Target, a DUF6869 domain-containing protein from Pseudomonadota: MTEQDFHAWATAYIEAQSQADHINEKHPMWWPIGKFFDLQREHPEDCWRAILAVLDLQPSEKVLGMLAAGPLEDLIEDHGEQFIERIEIEARRRSDFRSLLRGVWKSSTLEIWARVERACEAAT

Starting minibinder: MSESEREERRRRLQVVAYVMARLKELIRAELDLFSDEDREQIRAFLKELREEMEKDLDSVEDFEAFREFYEEKVRQFLRRLREENEQ

Backbone model:
Amino acid sequence: MTEQDFHAWATAYIEAQSQADHINEKHPMWWPIGKFFDLQREHPEDCWRAILAVLDLQPSEKVLGMLAAGPLEDLIEDHGEQFIERIEIEARRRSDFRSLLRGVWKSSTLEIWARVERACEAAT
Amino acid sequence: MSESEREERRRRLQVVAYVMARLKELIRAELDLFSDEDREQIRAFLKELREEMEKDLDSVEDFEAFREFYEEKVRQFLRRLREENEQ
């Protein structure tokens, strides 16, 4: 996927999650939501890039909550060792990423979760 | 398993993942009311719900009914947990 592909996807995802109370798997705007879960399982590097692309568009708190509890948490649960260092780096650099990360539920191994928890607590 | 059956299962698993995220967001609104011990119980409950959903994939056919059923389960669980804390 190109940077333009990630941007288009992130834009569609935000629109879809803004309609969350009325969207289901048969809705025309379901595809960016469903694709996130497919990518998390099959292409975790693309999932990571998509999460950052959504965050870069500065979506509402509602959208950020779904992004955190859904794709980001699942990425940490299934691929935590692969991404934990990047999570720590982004949390140090970006207050918006720290806020997003605070929306993630306790998951993964005890070791990975302890590192996620510390990353959320970074003093700024 | 045919391509059609594989695609159907994929869509149902997408629905499970989406509904799980919605359940977590329902709980987040009240997390401040719960101790760390309570939060461990909530995590265990969510894990049980995920397992139940995955056994119930055929019922995903009626998305709105599926979503409302599990949201109500969460509301009932949180109500019971709050009542225990007030005692």

The site is mostly helical. It includes the target's hydrophobic Trp30, Ile33, Phe37 and Met66, its acidic Asp21, Asp38 and Glu73, and loop residues Trp105 and Lys106. The binder's first helix lies across it, flanked by the second and third. All structures and binding changes here are computed, not measured.

## Design 1: R28T

Binder Arg28 touches target Gly103 and hydrogen-bonds to its backbone. With threonine there, the design underperforms in silico. Thr28 hydrogen-bonds to target Trp105 instead, which apparently does not make up for arginine's reach here.

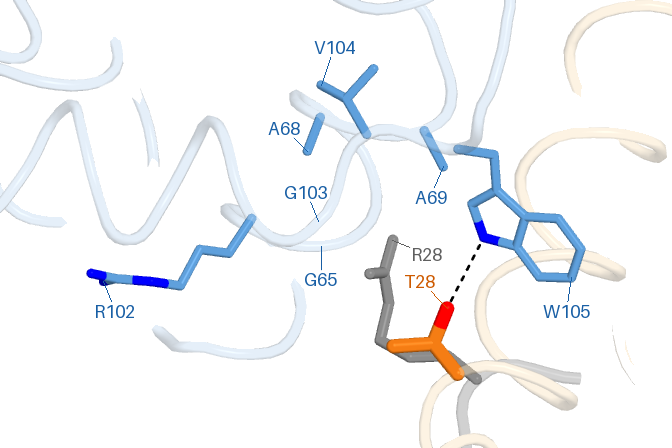
R28T near target Gly103 and Trp105, with the old side chain gray, the new one orange and target residues blue. In every panel, a dashed line is a polar contact in that particular model; the discussion ignores those that don't recur across predictions.

## Design 2: R10H and Y18F

Binder Arg10 rests on target Asp38, while Tyr18 contacts the target's Trp30, Ile33 and Met66 and hydrogen-bonds to its Ala20 backbone. The pair is predicted to be harmful. His10 hydrogen-bonds to Asp38, and Phe18 keeps the packing without the hydrogen bond. Losing either the charge or the hydroxyl could be responsible.

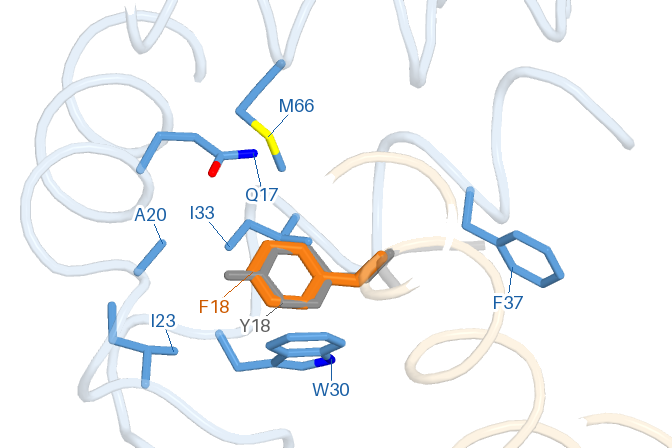
Y18F among target Ala20, Trp30, Ile33 and Met66.

## Design 3: K24D and L46A

Binder Lys24 forms a salt bridge with target Glu73 and contacts Ala69 and Trp105, the tryptophan that binder Leu46 also touches. This design is predicted to bind far worse, with no reliable placement on the target. Aspartate may repel Glu73, and alanine would cover less of the tryptophan.

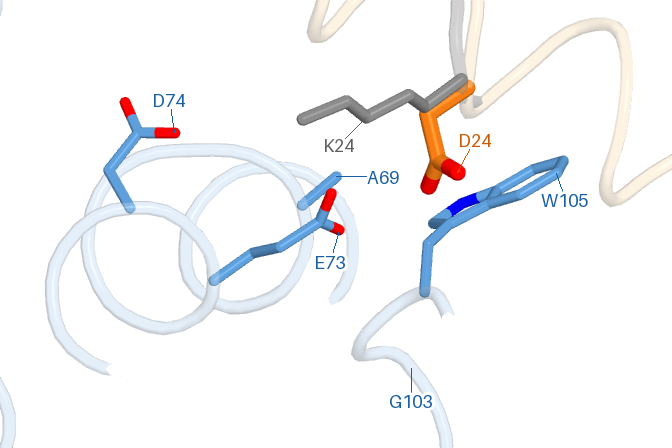
K24D overlaid on the parent pose, near target Glu73 and Trp105.

## Design 4: E25D and R43K

Binder Glu25 lies against target Gly65, Met66 and Ala69, and Arg43 sits beside the like-charged target Lys106. The design underperforms the parent sequence in silico. Lys43 hydrogen-bonds to the Lys106 backbone, but Asp25 retains only Met66, and binder Glu40 loses its salt bridge to Lys106. The shorter acid may lack reach, though both mutations could contribute.

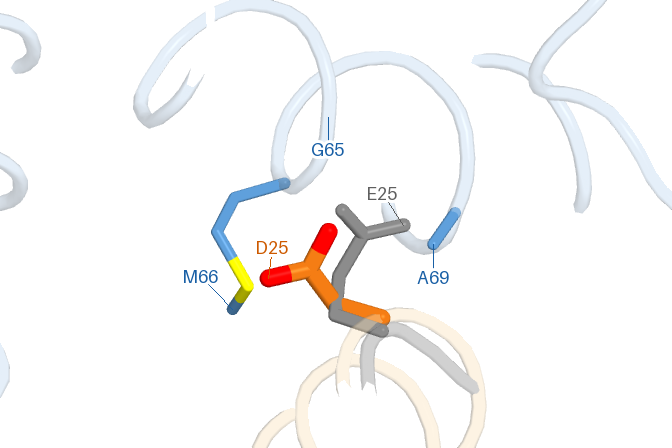
E25D beside target Gly65, Met66 and Ala69.

## Design 5: A21W

Binder Ala21, midway along the first helix, nestles against target Met66 and Ala69. Tryptophan is predicted to be very harmful. It reaches the target's Phe37, Gly70, Pro71 and Asp74, but binder Arg10, Gln14 and Arg22 lose contacts, suggesting that its bulk displaces the helix.

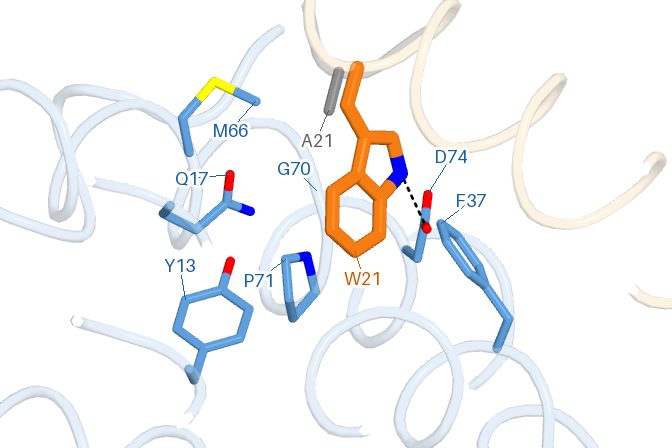
A21W among target Phe37, Met66, Gly70, Pro71 and Asp74.

## Design 6: A21T

Threonine now replaces the same binder alanine, over target Met66 and Ala69. The design outperforms the parent sequence in silico. Thr21 keeps both contacts and adds target Gly70, so a small branched side chain probably fills the space without crowding it. A21T is carried forward.

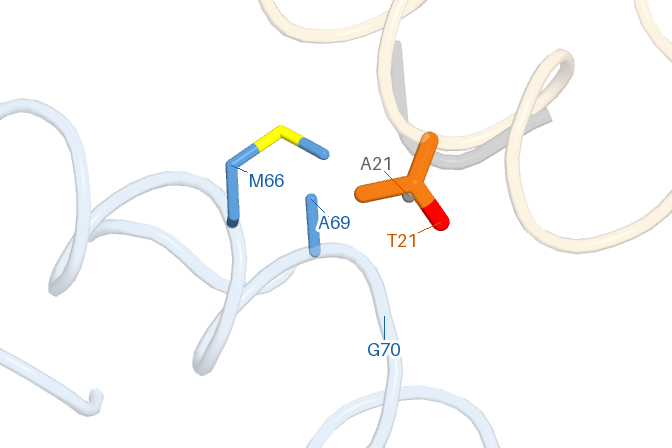
A21T against target Met66, Ala69 and Gly70.

## Design 7: E25A

In the new parent sequence, binder Glu25 contacts target Gly65 and Met66. Alanine is predicted to bind much worse. It only grazes Met66, and binder Gln14 loses contact with target Phe37. Glutamate's long side chain likely provides useful packing.

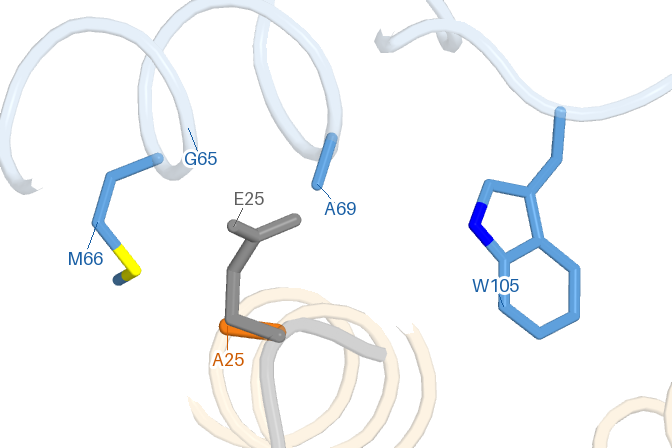
E25A beside target Gly65 and Met66.

## Design 8: K24F

Binder Lys24 hydrogen-bonds to the target's Ala69 backbone, leans on Trp105 and pairs with Glu73. The phenylalanine design underperforms badly in silico, and its position on the target is uncertain. An aromatic ring might suit the tryptophan, but it cannot supply lysine's polar interactions.

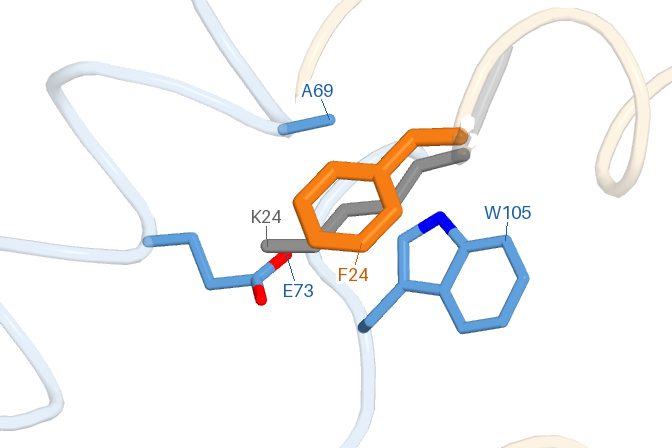
K24F overlaid on the parent pose, near target Ala69, Glu73 and Trp105.

## Design 9: Y18Q and R28T

Binder Tyr18 contacts target Ala20, Trp30, Ile33 and Met66, and Arg28 contacts target Gly103. Together, the mutations are predicted to be helpful, and both join the parent sequence. Gln18 stays against Trp30 and Ile33 and hydrogen-bonds to target Gln17, while Thr28 again bonds to Trp105. Binder Glu25 also gains target Lys62. R28T alone was unfavorable, so glutamine may drive the gain, but it is never tested separately and Thr21 is now present too.

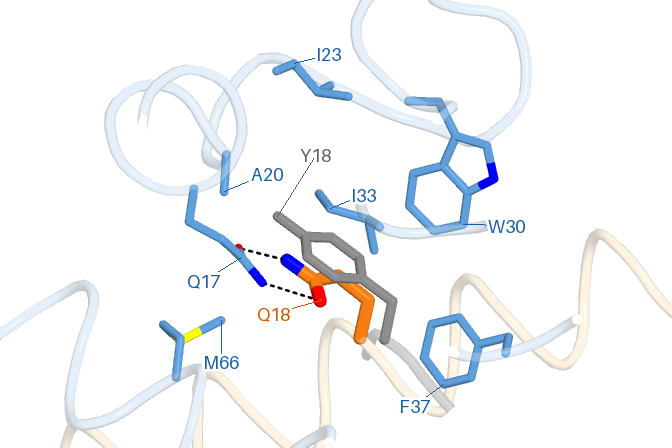
Y18Q among target Gln17, Trp30 and Ile33.

## Design 10: R11N

Binder Arg11, early in the first helix, lies against the target's own Glu25. Asparagine here is predicted to be very harmful, leaving no trustworthy model of the complex. A short, neutral side chain would probably lose both reach and attraction to this acidic loop residue.

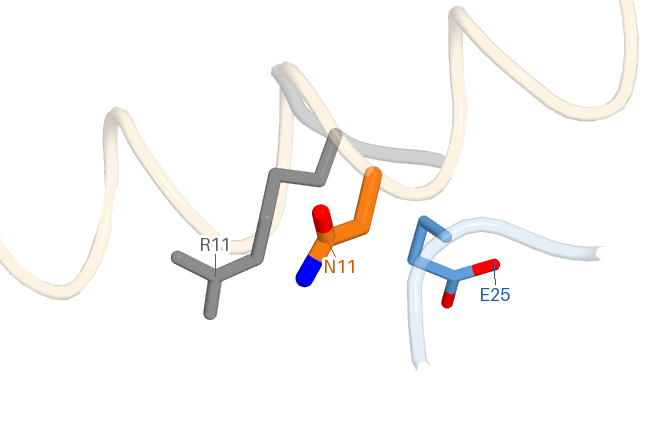
R11N overlaid on the parent pose, near target Glu25.

## Design 11: E25D

Binder Glu25 now spans target Lys62, Gly65 and Met66. With aspartate, the design is predicted to bind far worse and has no dependable pose. The charge is unchanged, which points to length as important, although aspartate's weaker preference for helices may also matter.

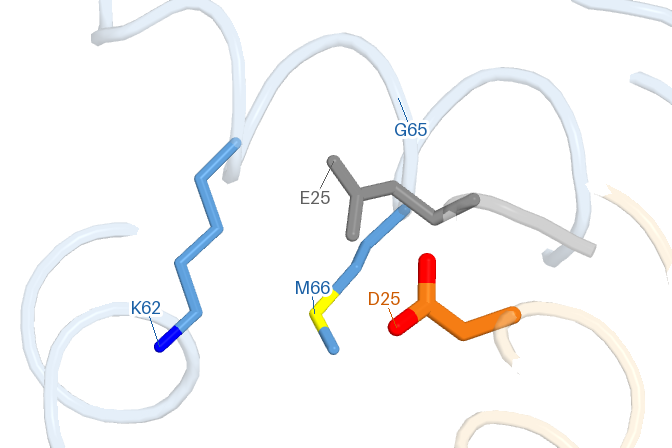
E25D near target Lys62, Gly65 and Met66.

## Design 12: I42V and L46M

Binder Ile42 and Leu46, on the second helix, both press against target Trp105. This design outperforms the parent sequence in silico, and both mutations are kept. Val42 and Met46 touch the same tryptophan, so the contacts do not explain the gain. A smaller branch beside a flexible methionine may fit the ring more closely.

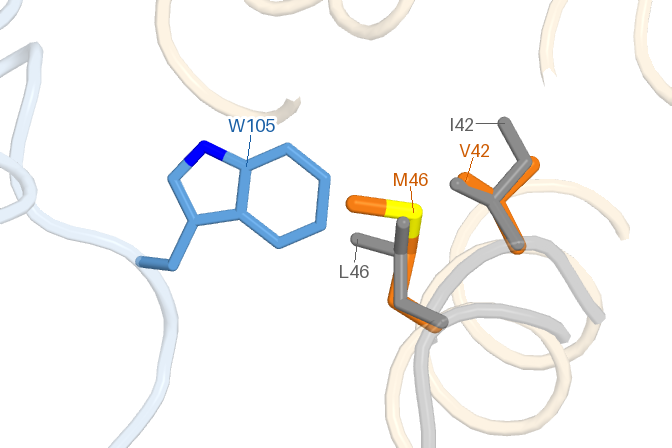
I42V and L46M around target Trp105.

## Design 13: E25A and E64N

Binder Glu25 contacts target Lys62, Gly65 and Met66, whereas Glu64, on the third helix, has no stable target partner. The combination is predicted to bind worse. Ala25 loses Lys62, Asn64 just brushes target Asp21, and binder Arg67 loses its salt bridge to that aspartate. Either mutation could contribute.

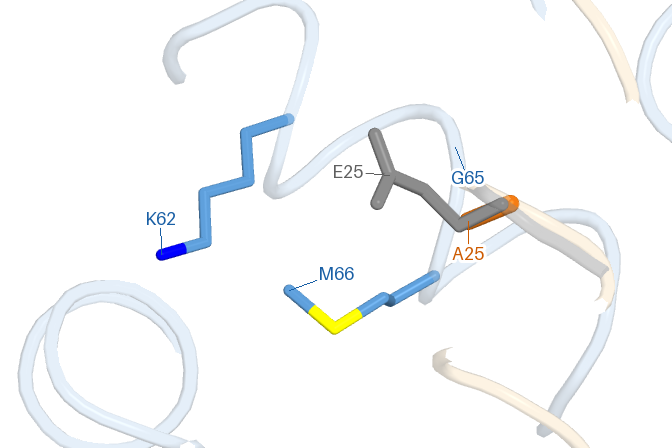
E25A beside target Lys62, Gly65 and Met66.

## Design 14: E40F and R67S

Binder Glu40 forms a salt bridge with target Lys106, and Arg67 grips target Asp21 by both side chain and backbone. The design falls far below the parent sequence in silico, with no convincing bound arrangement. Removing charge pairs on opposite flanks is a likely cause, though their shares are unknown.

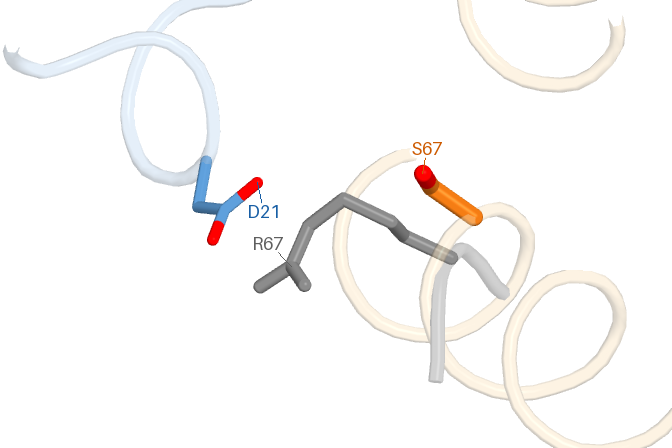
R67S overlaid on the parent pose, near target Asp21.

## Design 15: E25A and F63M

Binder Glu25 lies on target Lys62, Gly65 and Met66, and Phe63 covers the target's loop at Ile23 and Asn24. These mutations are predicted to be harmful. Ala25 again loses Lys62, and Met63 leaves its loop partners, only skimming target Glu25. Reduced packing at both places may explain the decline.

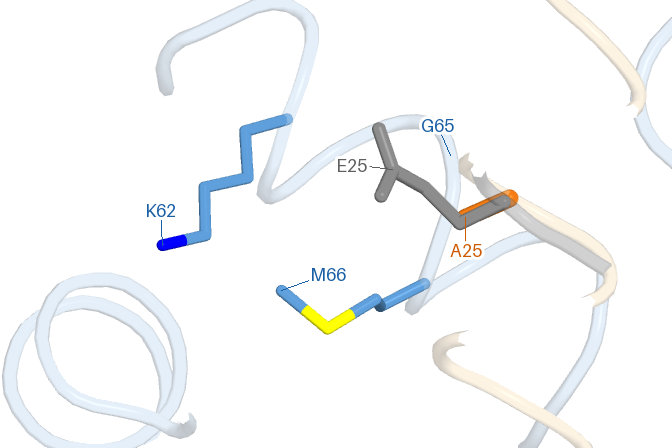
E25A near target Lys62, Gly65 and Met66.

## Design 16: F63M

Here the only mutation is at binder Phe63, over target Ile23 and Asn24. The design is predicted to bind much worse. Met63 makes no lasting target contact, suggesting that the loop prefers a broad, rigid ring. The contacts do not explain why the penalty is milder alongside E25A.

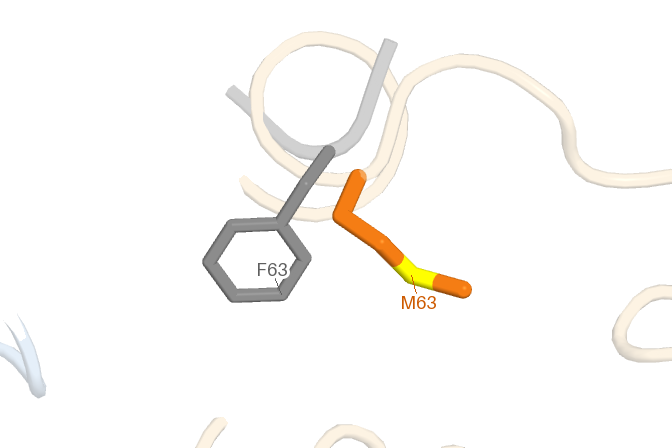
F63M, with the old binder overlaid on the new pose and no target residue close enough to draw.

## Design 17: A17G and R22N

Binder Ala17 touches target Phe37, while Arg22 pairs with target Asp21 and lies against Met66, near Lys62. In silico, the design underperforms by a wide margin. Gly17 hardly reaches Phe37, and Asn22 keeps Met66 but has no salt bridge. Both losses may count, and glycine could also loosen the helix.

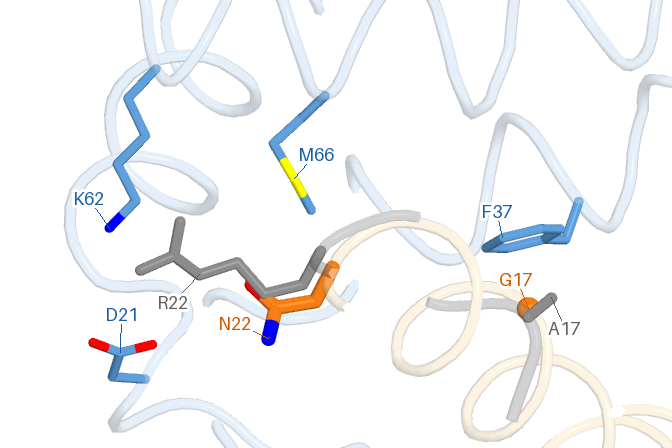
A17G and R22N near target Asp21, Phe37, Lys62 and Met66.

## Design 18: E25L and E71L

Binder Glu25 contacts target Lys62, Gly65 and Met66, and Glu71 sits near the like-charged target Asp21. The double leucine design is predicted to bind worse. Leu25 keeps Gly65 and Met66 but loses Lys62, while Leu71 makes no consistent contact. Any relief of repulsion seems too small to offset replacing Glu25.

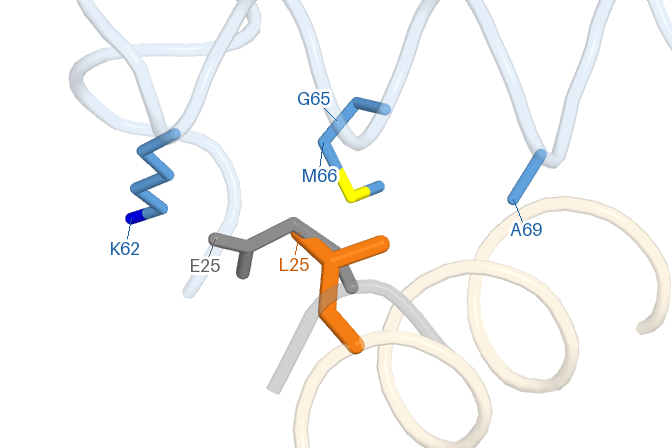
E25L beside target Lys62, Gly65 and Met66.

## Design 19: K24R and E25D

Binder Lys24 contacts target Ala69, Glu73 and Trp105, next to binder Glu25 on target Lys62, Gly65 and Met66. The pair is predicted to be very harmful, and the complex cannot be modelled reliably. E25D alone behaves similarly, so this says little about arginine.

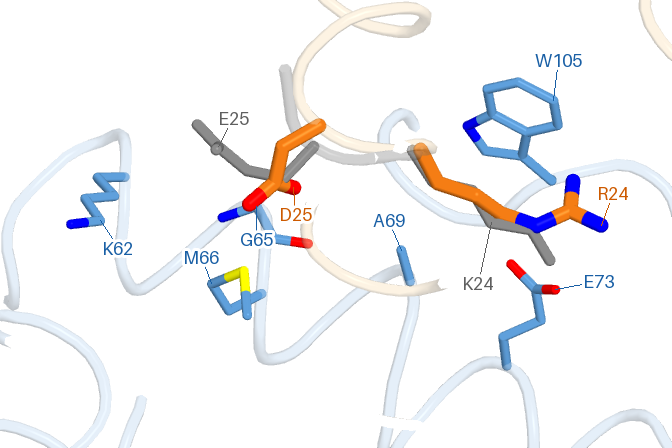
K24R and E25D overlaid on the parent pose, near target Lys62, Met66, Glu73 and Trp105.

## What the target wants

The best is design 12, carrying Y18Q, A21T, R28T, I42V and L46M. It is predicted to bind far better than the starting design, with a confidently modelled interface.

Final sequence: MSESEREERRRRLQVVAQVMTRLKELITAELDLFSDEDREQVRAFMKELREEMEKDLDSVEDFEAFREFYEEKVRQFLRRLREENEQ

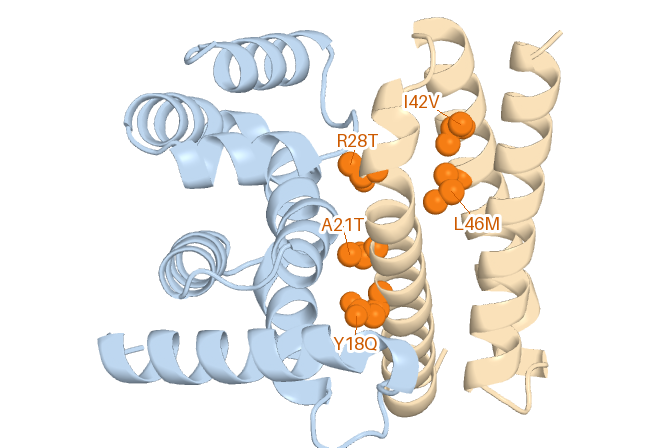
The final complex, with the target pale blue, the binder pale orange and mutated side chains as orange spheres.

On the binder's first helix, the predictions favor a small branched residue at 21 over target Met66, Ala69 and Gly70, lysine at 24 facing target Glu73, and full-length glutamate at 25 along target Lys62 and Met66. They also favor Arg11 near the target's Glu25 and, as a pair, Gln18 toward target Gln17 with Thr28 toward target Trp105.

On the flanks, they favor hydrophobic cover of that tryptophan by binder Val42 and Met46, and a ring at binder position 63 against target Ile23 and Asn24. Evidence from paired mutations also supports keeping binder Ala17 on target Phe37, binder Arg22 and Arg67 at target Asp21, and binder Glu40 at target Lys106.

The predictions argue against tryptophan's bulk at binder position 21, losing the positive charge at 11 or 24, shortening or neutralizing 25, and putting methionine at 63.